Side-chain swaps in a nanobody designed against an AlpA family transcriptional regulator

The target was an AlpA family transcriptional regulator from Pseudomonadota, or possibly one domain of it.

Target sequence: MQMDIDVATQRPHRLIRLAEVKYLSGLCRSAIYARIACGEFPAPRKLGRVSVWVEAEVDQWILDVAQTQKGGNL

Starting nanobody, numbered sequentially along the chain: QLQLVESGGGLVQAGGSMRLSCAASGSFDAYVEGWHRQAPGKQRELVAAIINDETYYDDSVKGRFTISRDNTKNTVYLQMNSLKVEDTAVYYCARIRASYYRRQYWGQGTQVTVSS

A model of the two together, with the target as the first chain:
Amino acid sequence: MQMDIDVATQRPHRLIRLAEVKYLSGLCRSAIYARIACGEFPAPRKLGRVSVWVEAEVDQWILDVAQTQKGGNL
Amino acid sequence: QLQLVESGGGLVQAGGSMRLSCAASGSFDAYVEGWHRQAPGKQRELVAAIINDETYYDDSVKGRFTISRDNTKNTVYLQMNSLKVEDTAVYYCARIRASYYRRQYWGQGTQVTVSS
Repeated sequence: MQMDIDVATQRPHRLIRLAEVKYLSGLCRSAIYARIACGEFPAPRKLGRVSVWVEAEVDQWILDVAQTQKGGNL
Repeated sequence: QLQLVESGGGLVQAGGSMRLSCAASGSFDAYVEGWHRQAPGKQRELVAAIINDETYYDDSVKGRFTISRDNTKNTVYLQMNSLKVEDTAVYYCARIRASYYRRQYWGQGTQVTVSS
């Protein structure tokens, strides 16, 4: 039974590579991977031989960082 | 229920070697596997990790430590060579499942003591 249907949340999902992750997050490769290892950044998925990120997960991480910077007071 | 069990710690003389093991029980779909350590009075720090078959090392252990994985045994290893007194710490293995839940699973820790 579906409690809630929100058509506006059915968006195309994008898989992005490290170069775009760096642009979106503002972090260098070593910082991204160190944070992933500590559970503080979305981990990539392996698609064949390449690492890809779900763009929405990176976007959510950005929003979470913004909330933490404000101390959760908004 | 997923559990991580470290083994292989103990006392070793400086310059010596030691291998830590981290075995997982149950199904495991992690993308990140890592070793962390915490010395007395210090913050827990990342030592090494495997992220989608790529390895990462803290600068203080590069060239001395090697992280590896045996998928058939669902076990991750940390081979530690040329040990120094400053490597003395409790070593914890960790695995991270699905990034958007940010769920971390930690072992109980194993003591590594390096004597001069």

All structures and effects on binding were computational predictions, and none was measured.

The first variant, with binder swaps Ile51 to Met and Ser99 to Ala, showed a predicted loss of affinity against the starting design. Ile51, in CDR2, had rested against target Tyr33, Ile36 and Pro44, whereas Ser99, in CDR3, had no stable contact. The variant could not be placed reliably on the target. Flexible methionine may have suited that hydrophobic patch less well than branched isoleucine, although the swaps were not separated. The starting sequence remained the working design.

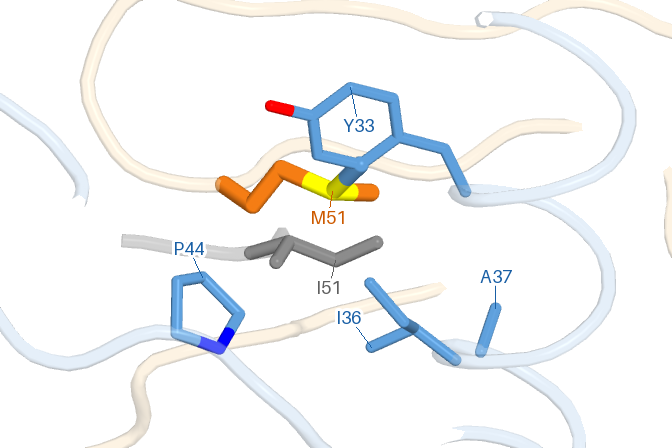
Ile51 to Met is shown with the old side chain in gray, the new one in orange, and target Tyr33, Ile36, Ala37 and Pro44 in blue. Throughout, dashed lines are the polar contacts of just the one model drawn; the text counts only contacts that most of the models share.

Swapping Arg102 to Lys and Gln104 to Pro in CDR3 yielded a binder predicted to grip about as firmly as the working design, and it was not adopted. Lys102 gave up arginine's salt bridge to target Asp64 and only grazed Gly39. Pro104 still touched target Cys38 but lacked glutamine's hydrogen bond to its backbone. New hydrogen bonds, from binder Ser99 to the backbone of target Ala43 and from binder Tyr101 to target Asp64, may have offset these losses.

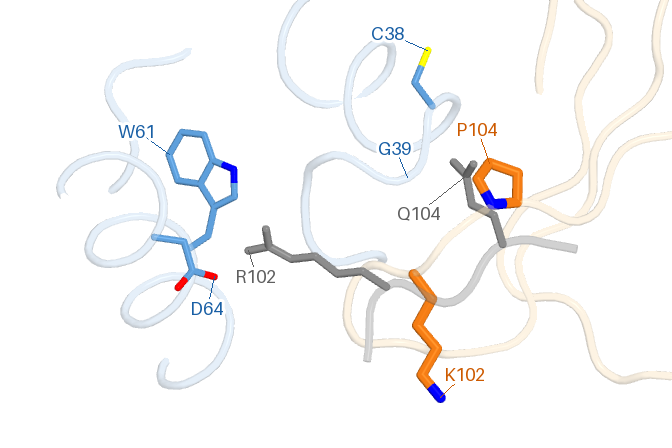
Arg102 to Lys and Gln104 to Pro are shown with target Cys38, Gly39, Trp61 and Asp64.

With Val32 to Ile in CDR1 and Asp53 to Ile in CDR2, predicted binding was weaker than for the working design. Val32 had sat against Ile36 and Ala37 of a target helix, and Asp53 had formed a salt bridge with target Lys46. No dependable complex emerged. Crowding at the helix or removal of the charge pair could each have been responsible.

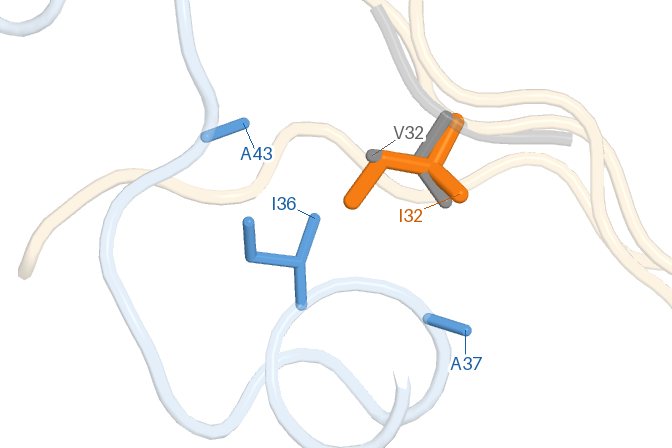
Val32 to Ile is shown beside target Ile36, Ala37 and Ala43.

The calculations indicated that Val32 to Leu with Ser99 to Asn disfavored complex formation. The binder's placement again became uncertain. Since Ser99 had no lasting contact to lose, one reading was that leucine fitted poorly where the smaller valine had met target Ile36 and Ala37.

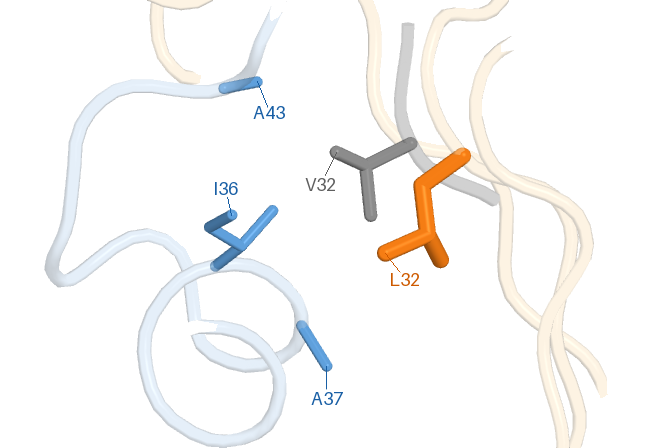
Val32 to Leu is shown beside target Ile36, Ala37 and Ala43.

Relative to the working design, Asn52 to Gly and Asp53 to Asn in CDR2 made the modelled interaction weaker. Asn52 had hydrogen-bonded to target Ser51 and the backbone of Pro44, next to the salt bridge between binder Asp53 and target Lys46. Glycine has no side chain and asparagine no charge, so the pair probably undermined this polar attachment, though no reliable structure was available to confirm it.

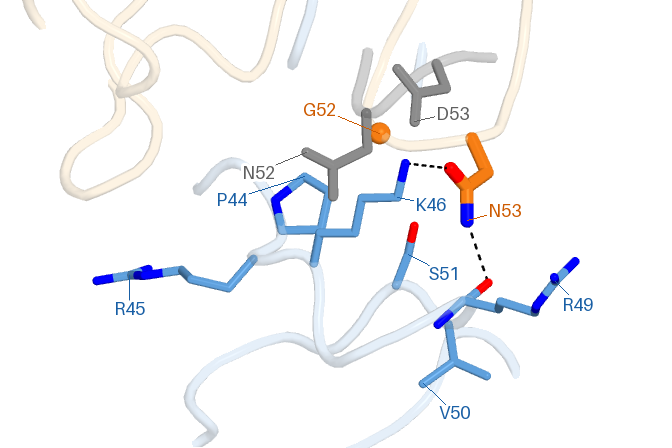
Asn52 to Gly and Asp53 to Asn are shown near target Pro44, Arg45, Lys46 and Ser51.

Predicted binding moved downward after Val32 to Phe and Arg102 to Tyr. These swaps put a large ring where valine had met target Ile36 and Ala37, and removed the positive charge that had paired with target Asp64. The variant had no well-defined binding mode, and either change may have contributed.

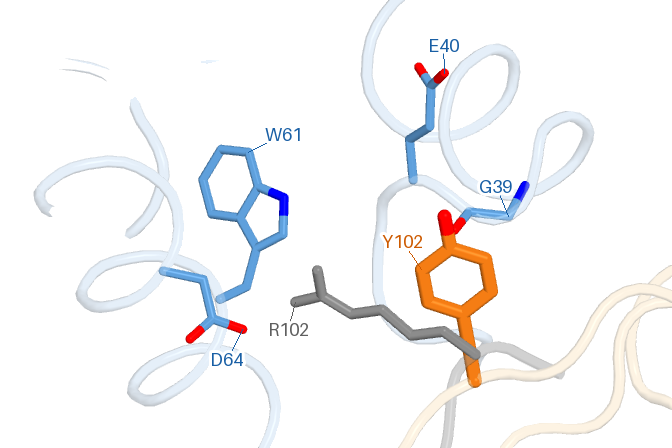
Arg102 to Tyr is shown near target Gly39, Glu40, Trp61 and Asp64, with the variant laid onto the earlier pose.

Compared with the working design, the binder carrying only Ile51 to Glu showed a loss of computed affinity. It could not be positioned with confidence. Isoleucine had covered target Tyr33, Ile36 and Pro44, and the cost of burying a carboxylate against this largely nonpolar surface was a likely cause.

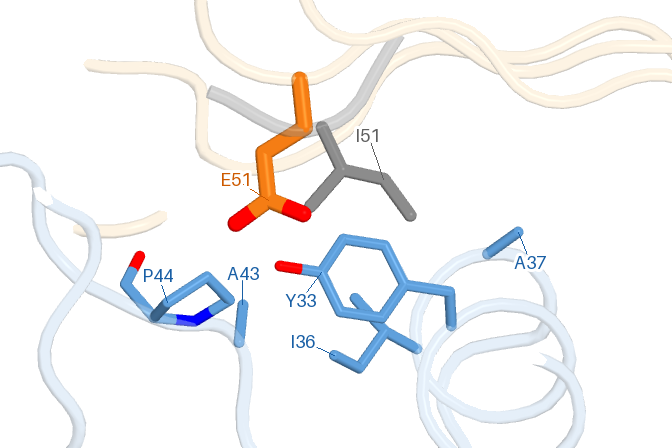
Ile51 to Glu is shown near target Tyr33, Ile36 and Pro44, with the variant laid onto the earlier pose.

Tyr101 to Trp in CDR3 yielded a binder predicted to grip the target far more firmly. Tyrosine had made no consistent contact, whereas tryptophan lay along the target loop of Gly39, Glu40, Phe41, Pro42 and Ala43. Its broader ring system probably covered this loop more effectively. Elsewhere, binder Tyr31, Leu46 and Ala98 gained contacts with target Lys46, Cys38 and Arg45, respectively, while binder Val32 lost target Ala37 and binder Asn52 lost target Pro44. This variant became the working design.

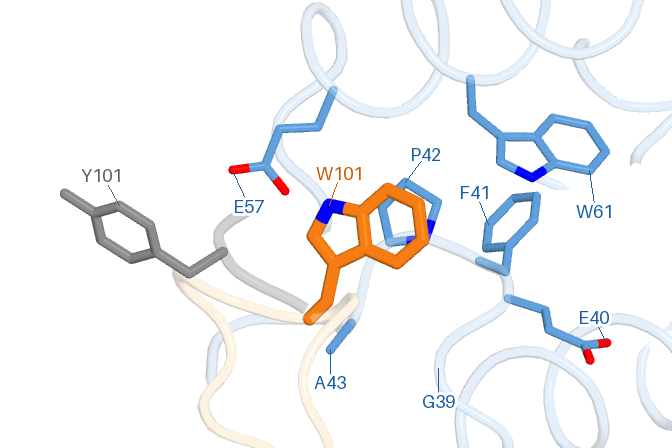
Tyr101 to Trp is shown with target Gly39 through Ala43, with the old binder laid onto the new pose.

With Glu54 to Asp in CDR2 and Gln104 to Ile in CDR3, modelled binding was stronger than for the working design. Asp54 stayed against target Tyr33 and gained a hydrogen bond to it, while giving up glutamate's salt bridge to target Arg29. Ile104 lacked the hydrogen bond that glutamine had by then made to the backbone of target Ala37, but covered Gly39 as well as Cys38. Better nonpolar packing may have outweighed the lost polar contacts, although neither swap was isolated. Both were carried forward.

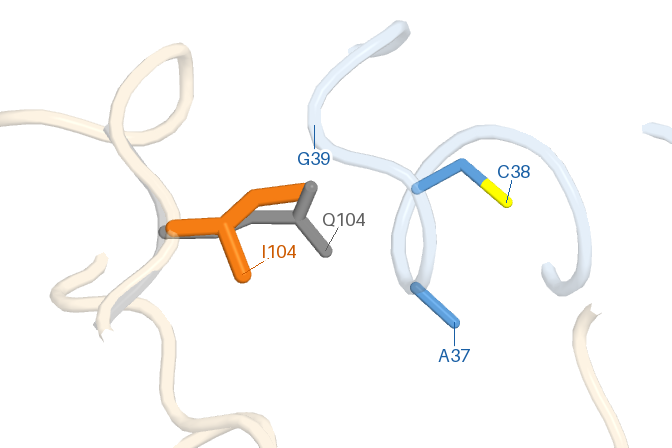
Gln104 to Ile is shown beside target Ala37, Cys38 and Gly39.

In the calculations, Asn52 to Leu with Ser99 to Glu disfavored formation of the complex. Asn52 had touched target Lys46 and hydrogen-bonded to Ser51 and the backbone of Arg45. Leucine, whose side chain cannot make such bonds, leaned on target Pro44 and Arg45, while binder Glu99 found no stable partner. Binder Val32, Tyr56 and Ala98 also lost their respective contacts with target Ile36, Tyr33 and Arg45, suggesting that asparagine had helped seat the wider interface.

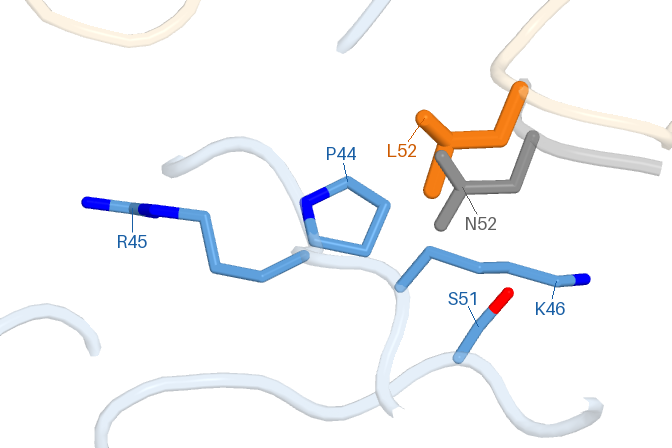
Asn52 to Leu is shown with target Pro44, Arg45, Lys46 and Ser51.

Relative to the working design, Trp101 to Thr made the predicted interaction weaker. The small threonine kept none of tryptophan's packing along target Gly39 through Ala43. Binder Arg102 shifted onto target Gly39 and Phe41 and lost its salt bridge to Asp64, and binder Ala98 parted from target Arg45. The large ring thus appeared both to cover the loop and to hold its CDR3 neighbors in place.

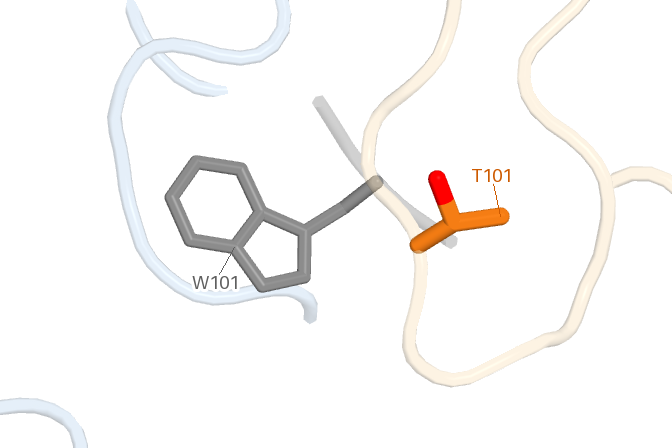
Trp101 to Thr is shown with the old binder laid onto the new pose and no target residue drawn.

According to the model, binding moved downward after Asp54 to Glu and Trp101 to Tyr. Glu54 regained the salt bridge to target Arg29 and kept the hydrogen bond to Tyr33. Tyr101 covered target Gly39 through Pro42 but, unlike tryptophan, fell short of Ala43. The restored charge pair was not enough to maintain predicted binding, possibly because the smaller ring buried less of the loop.

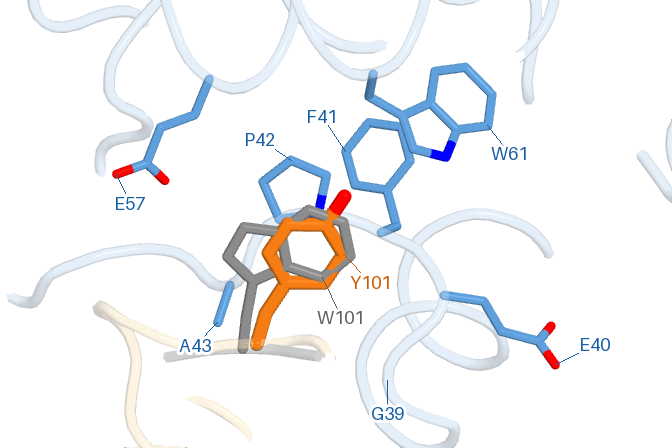
Trp101 to Tyr is shown with target Gly39 through Ala43, Glu57 and Trp61.

The binder carrying Ser99 to Glu alone showed essentially no change in predicted affinity from the working design. Serine and glutamate both merely brushed target Arg45, and no salt bridge formed despite the newly opposed charges. The position appeared peripheral, and the working design was kept.

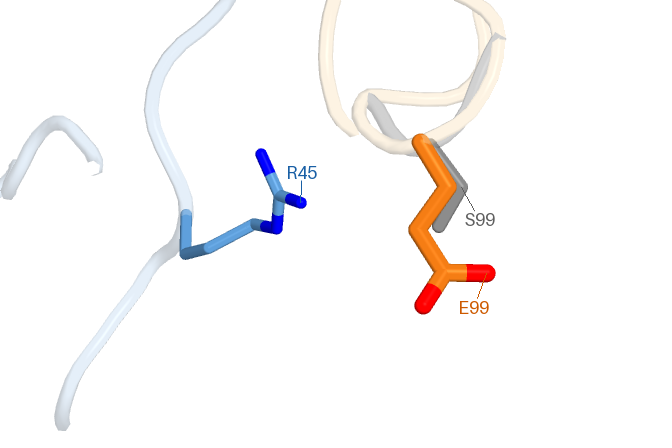
Ser99 to Glu is shown beside target Arg45.

Asn52 to Asp with Trp101 to Tyr yielded a binder expected to hold the target far less firmly. Asp52 stayed against target Lys46 but lost asparagine's hydrogen bonds to Ser51 and the Arg45 backbone. Tyr101 again missed target Ala43, and binder Ile96 and Ala98 lost their respective contacts with target Ala37 and Arg45. The drop exceeded that of the earlier variant with Trp101 to Tyr, suggesting that position 52 needed the hydrogen-bond donor that aspartate lacks, although that swap was not tested alone.

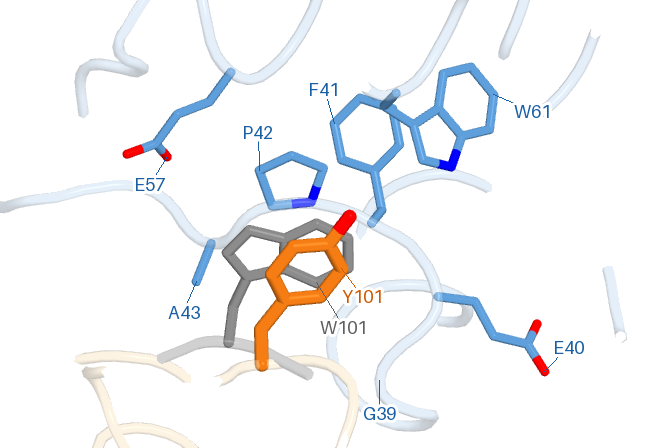
Trp101 to Tyr is shown beside target Gly39 through Ala43, Glu57 and Trp61.

With Tyr31 to Asp in CDR1 and Ser99 to Glu in CDR3, predicted binding was stronger than for the working design. Tyr31 no longer had a persistent contact by this stage, and Asp31 only skimmed target Pro44. Glu99, like serine, lightly touched target Arg45. Because Ser99 to Glu had been neutral alone, the gain seemed to require Asp31, by itself or together with Glu99. Binder Ala98 gained a contact with target Ala43, but the contacts explained little. Longer-range attraction to target Arg45 and Lys46 was one possibility. Both swaps entered the working design.

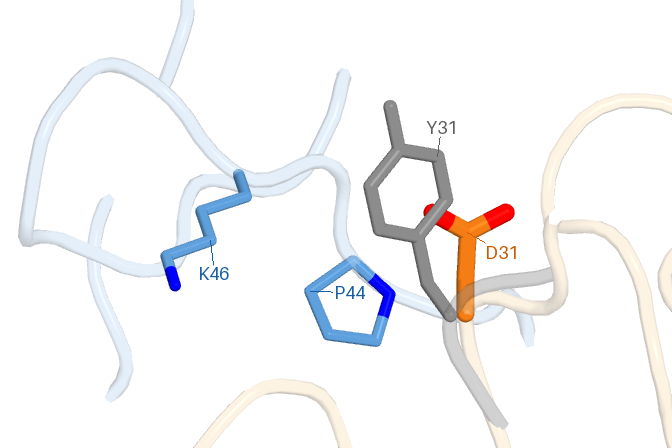
Tyr31 to Asp is shown near target Pro44 and Lys46.

The calculations indicated that Arg102 to Lys with Ile104 to Phe disfavored complex formation. Lysine again failed to keep the salt bridge to target Asp64, this time with no new hydrogen bonds to compensate. Phe104 reached target Ala37 in addition to Cys38 and Gly39, but binder Ile96 lost its own contact with Ala37. The larger ring may simply have displaced a neighbor.

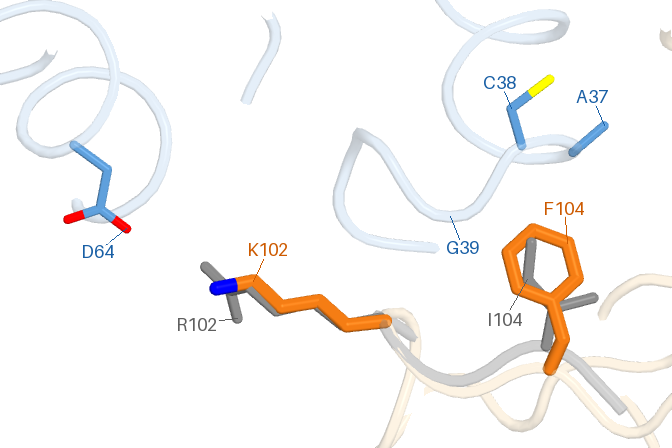
Arg102 to Lys and Ile104 to Phe are shown with target Ala37, Cys38, Gly39 and Asp64.

Relative to the working design, Ile51 to Trp in CDR2 and Ala98 to Tyr in CDR3 made the computed interaction much weaker. Ile51 had fitted against target Tyr33, Ile36 and Pro44, and Ala98 against target Ala43 and Arg45. No trustworthy arrangement of the complex was found, probably because one or both rings were too bulky for these sites.

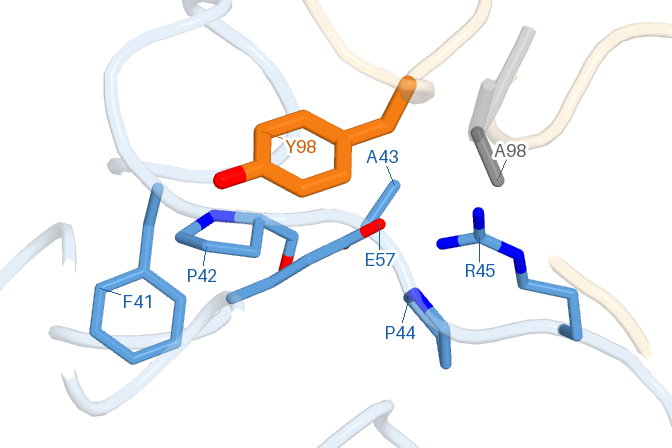
Ala98 to Tyr is shown near target Phe41 through Arg45, with the variant laid onto the earlier pose.

The best design overall carried Tyr31 to Asp, Glu54 to Asp, Ser99 to Glu, Tyr101 to Trp and Gln104 to Ile. It was predicted to bind far better than the starting nanobody, and its interface was modelled with confidence.

Final sequence: QLQLVESGGGLVQAGGSMRLSCAASGSFDADVEGWHRQAPGKQRELVAAIINDDTYYDDSVKGRFTISRDNTKNTVYLQMNSLKVEDTAVYYCARIRAEYWRRIYWGQGTQVTVSS

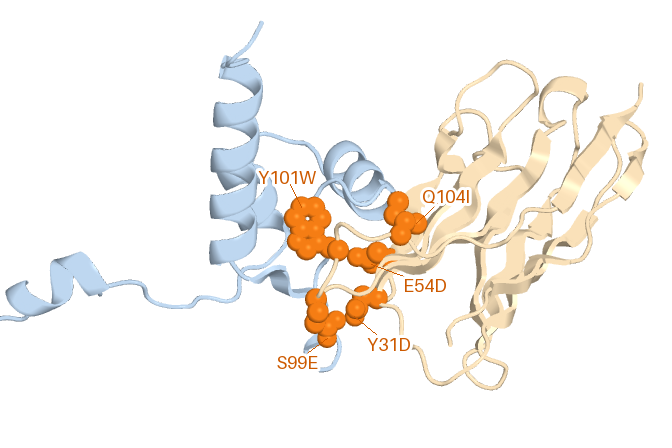
The whole final complex is shown with the target in pale blue, the binder in pale orange and the side chains that differ from the start as orange spheres.

Taken together, the predictions favored a binder with a broad aromatic side chain on the target loop from Gly39 to Pro42. Tryptophan at position 101 gave the only gain traced to a single swap. Along the adjoining target helix, they favored moderately sized aliphatic side chains: binder Val32 on Ile36 and Ala37, binder Ile51 between Tyr33, Ile36 and the loop residue Pro44, and binder Ile104 at the helix end, on Cys38 and Gly39. Binder Leu46, Tyr56 and Ile96 also lined this helix but were never varied, and the small Ala98 sat against target Ala43 and Arg45.

The favored polar contacts joined binder Asn52 to target Ser51, binder Asp53 to target Lys46, binder Asp54 to target Tyr33 and binder Arg102 to target Asp64, although one variant lost the last of these without a net penalty. Acidic residues at binder positions 31 and 99 were favored together, for less clear reasons. The predictions argued against a negative charge at position 51 and smaller side chains at 101. On the evidence of paired swaps only, they also argued against added bulk at positions 32, 51 and 98 and against replacing Asn52 or Asp53.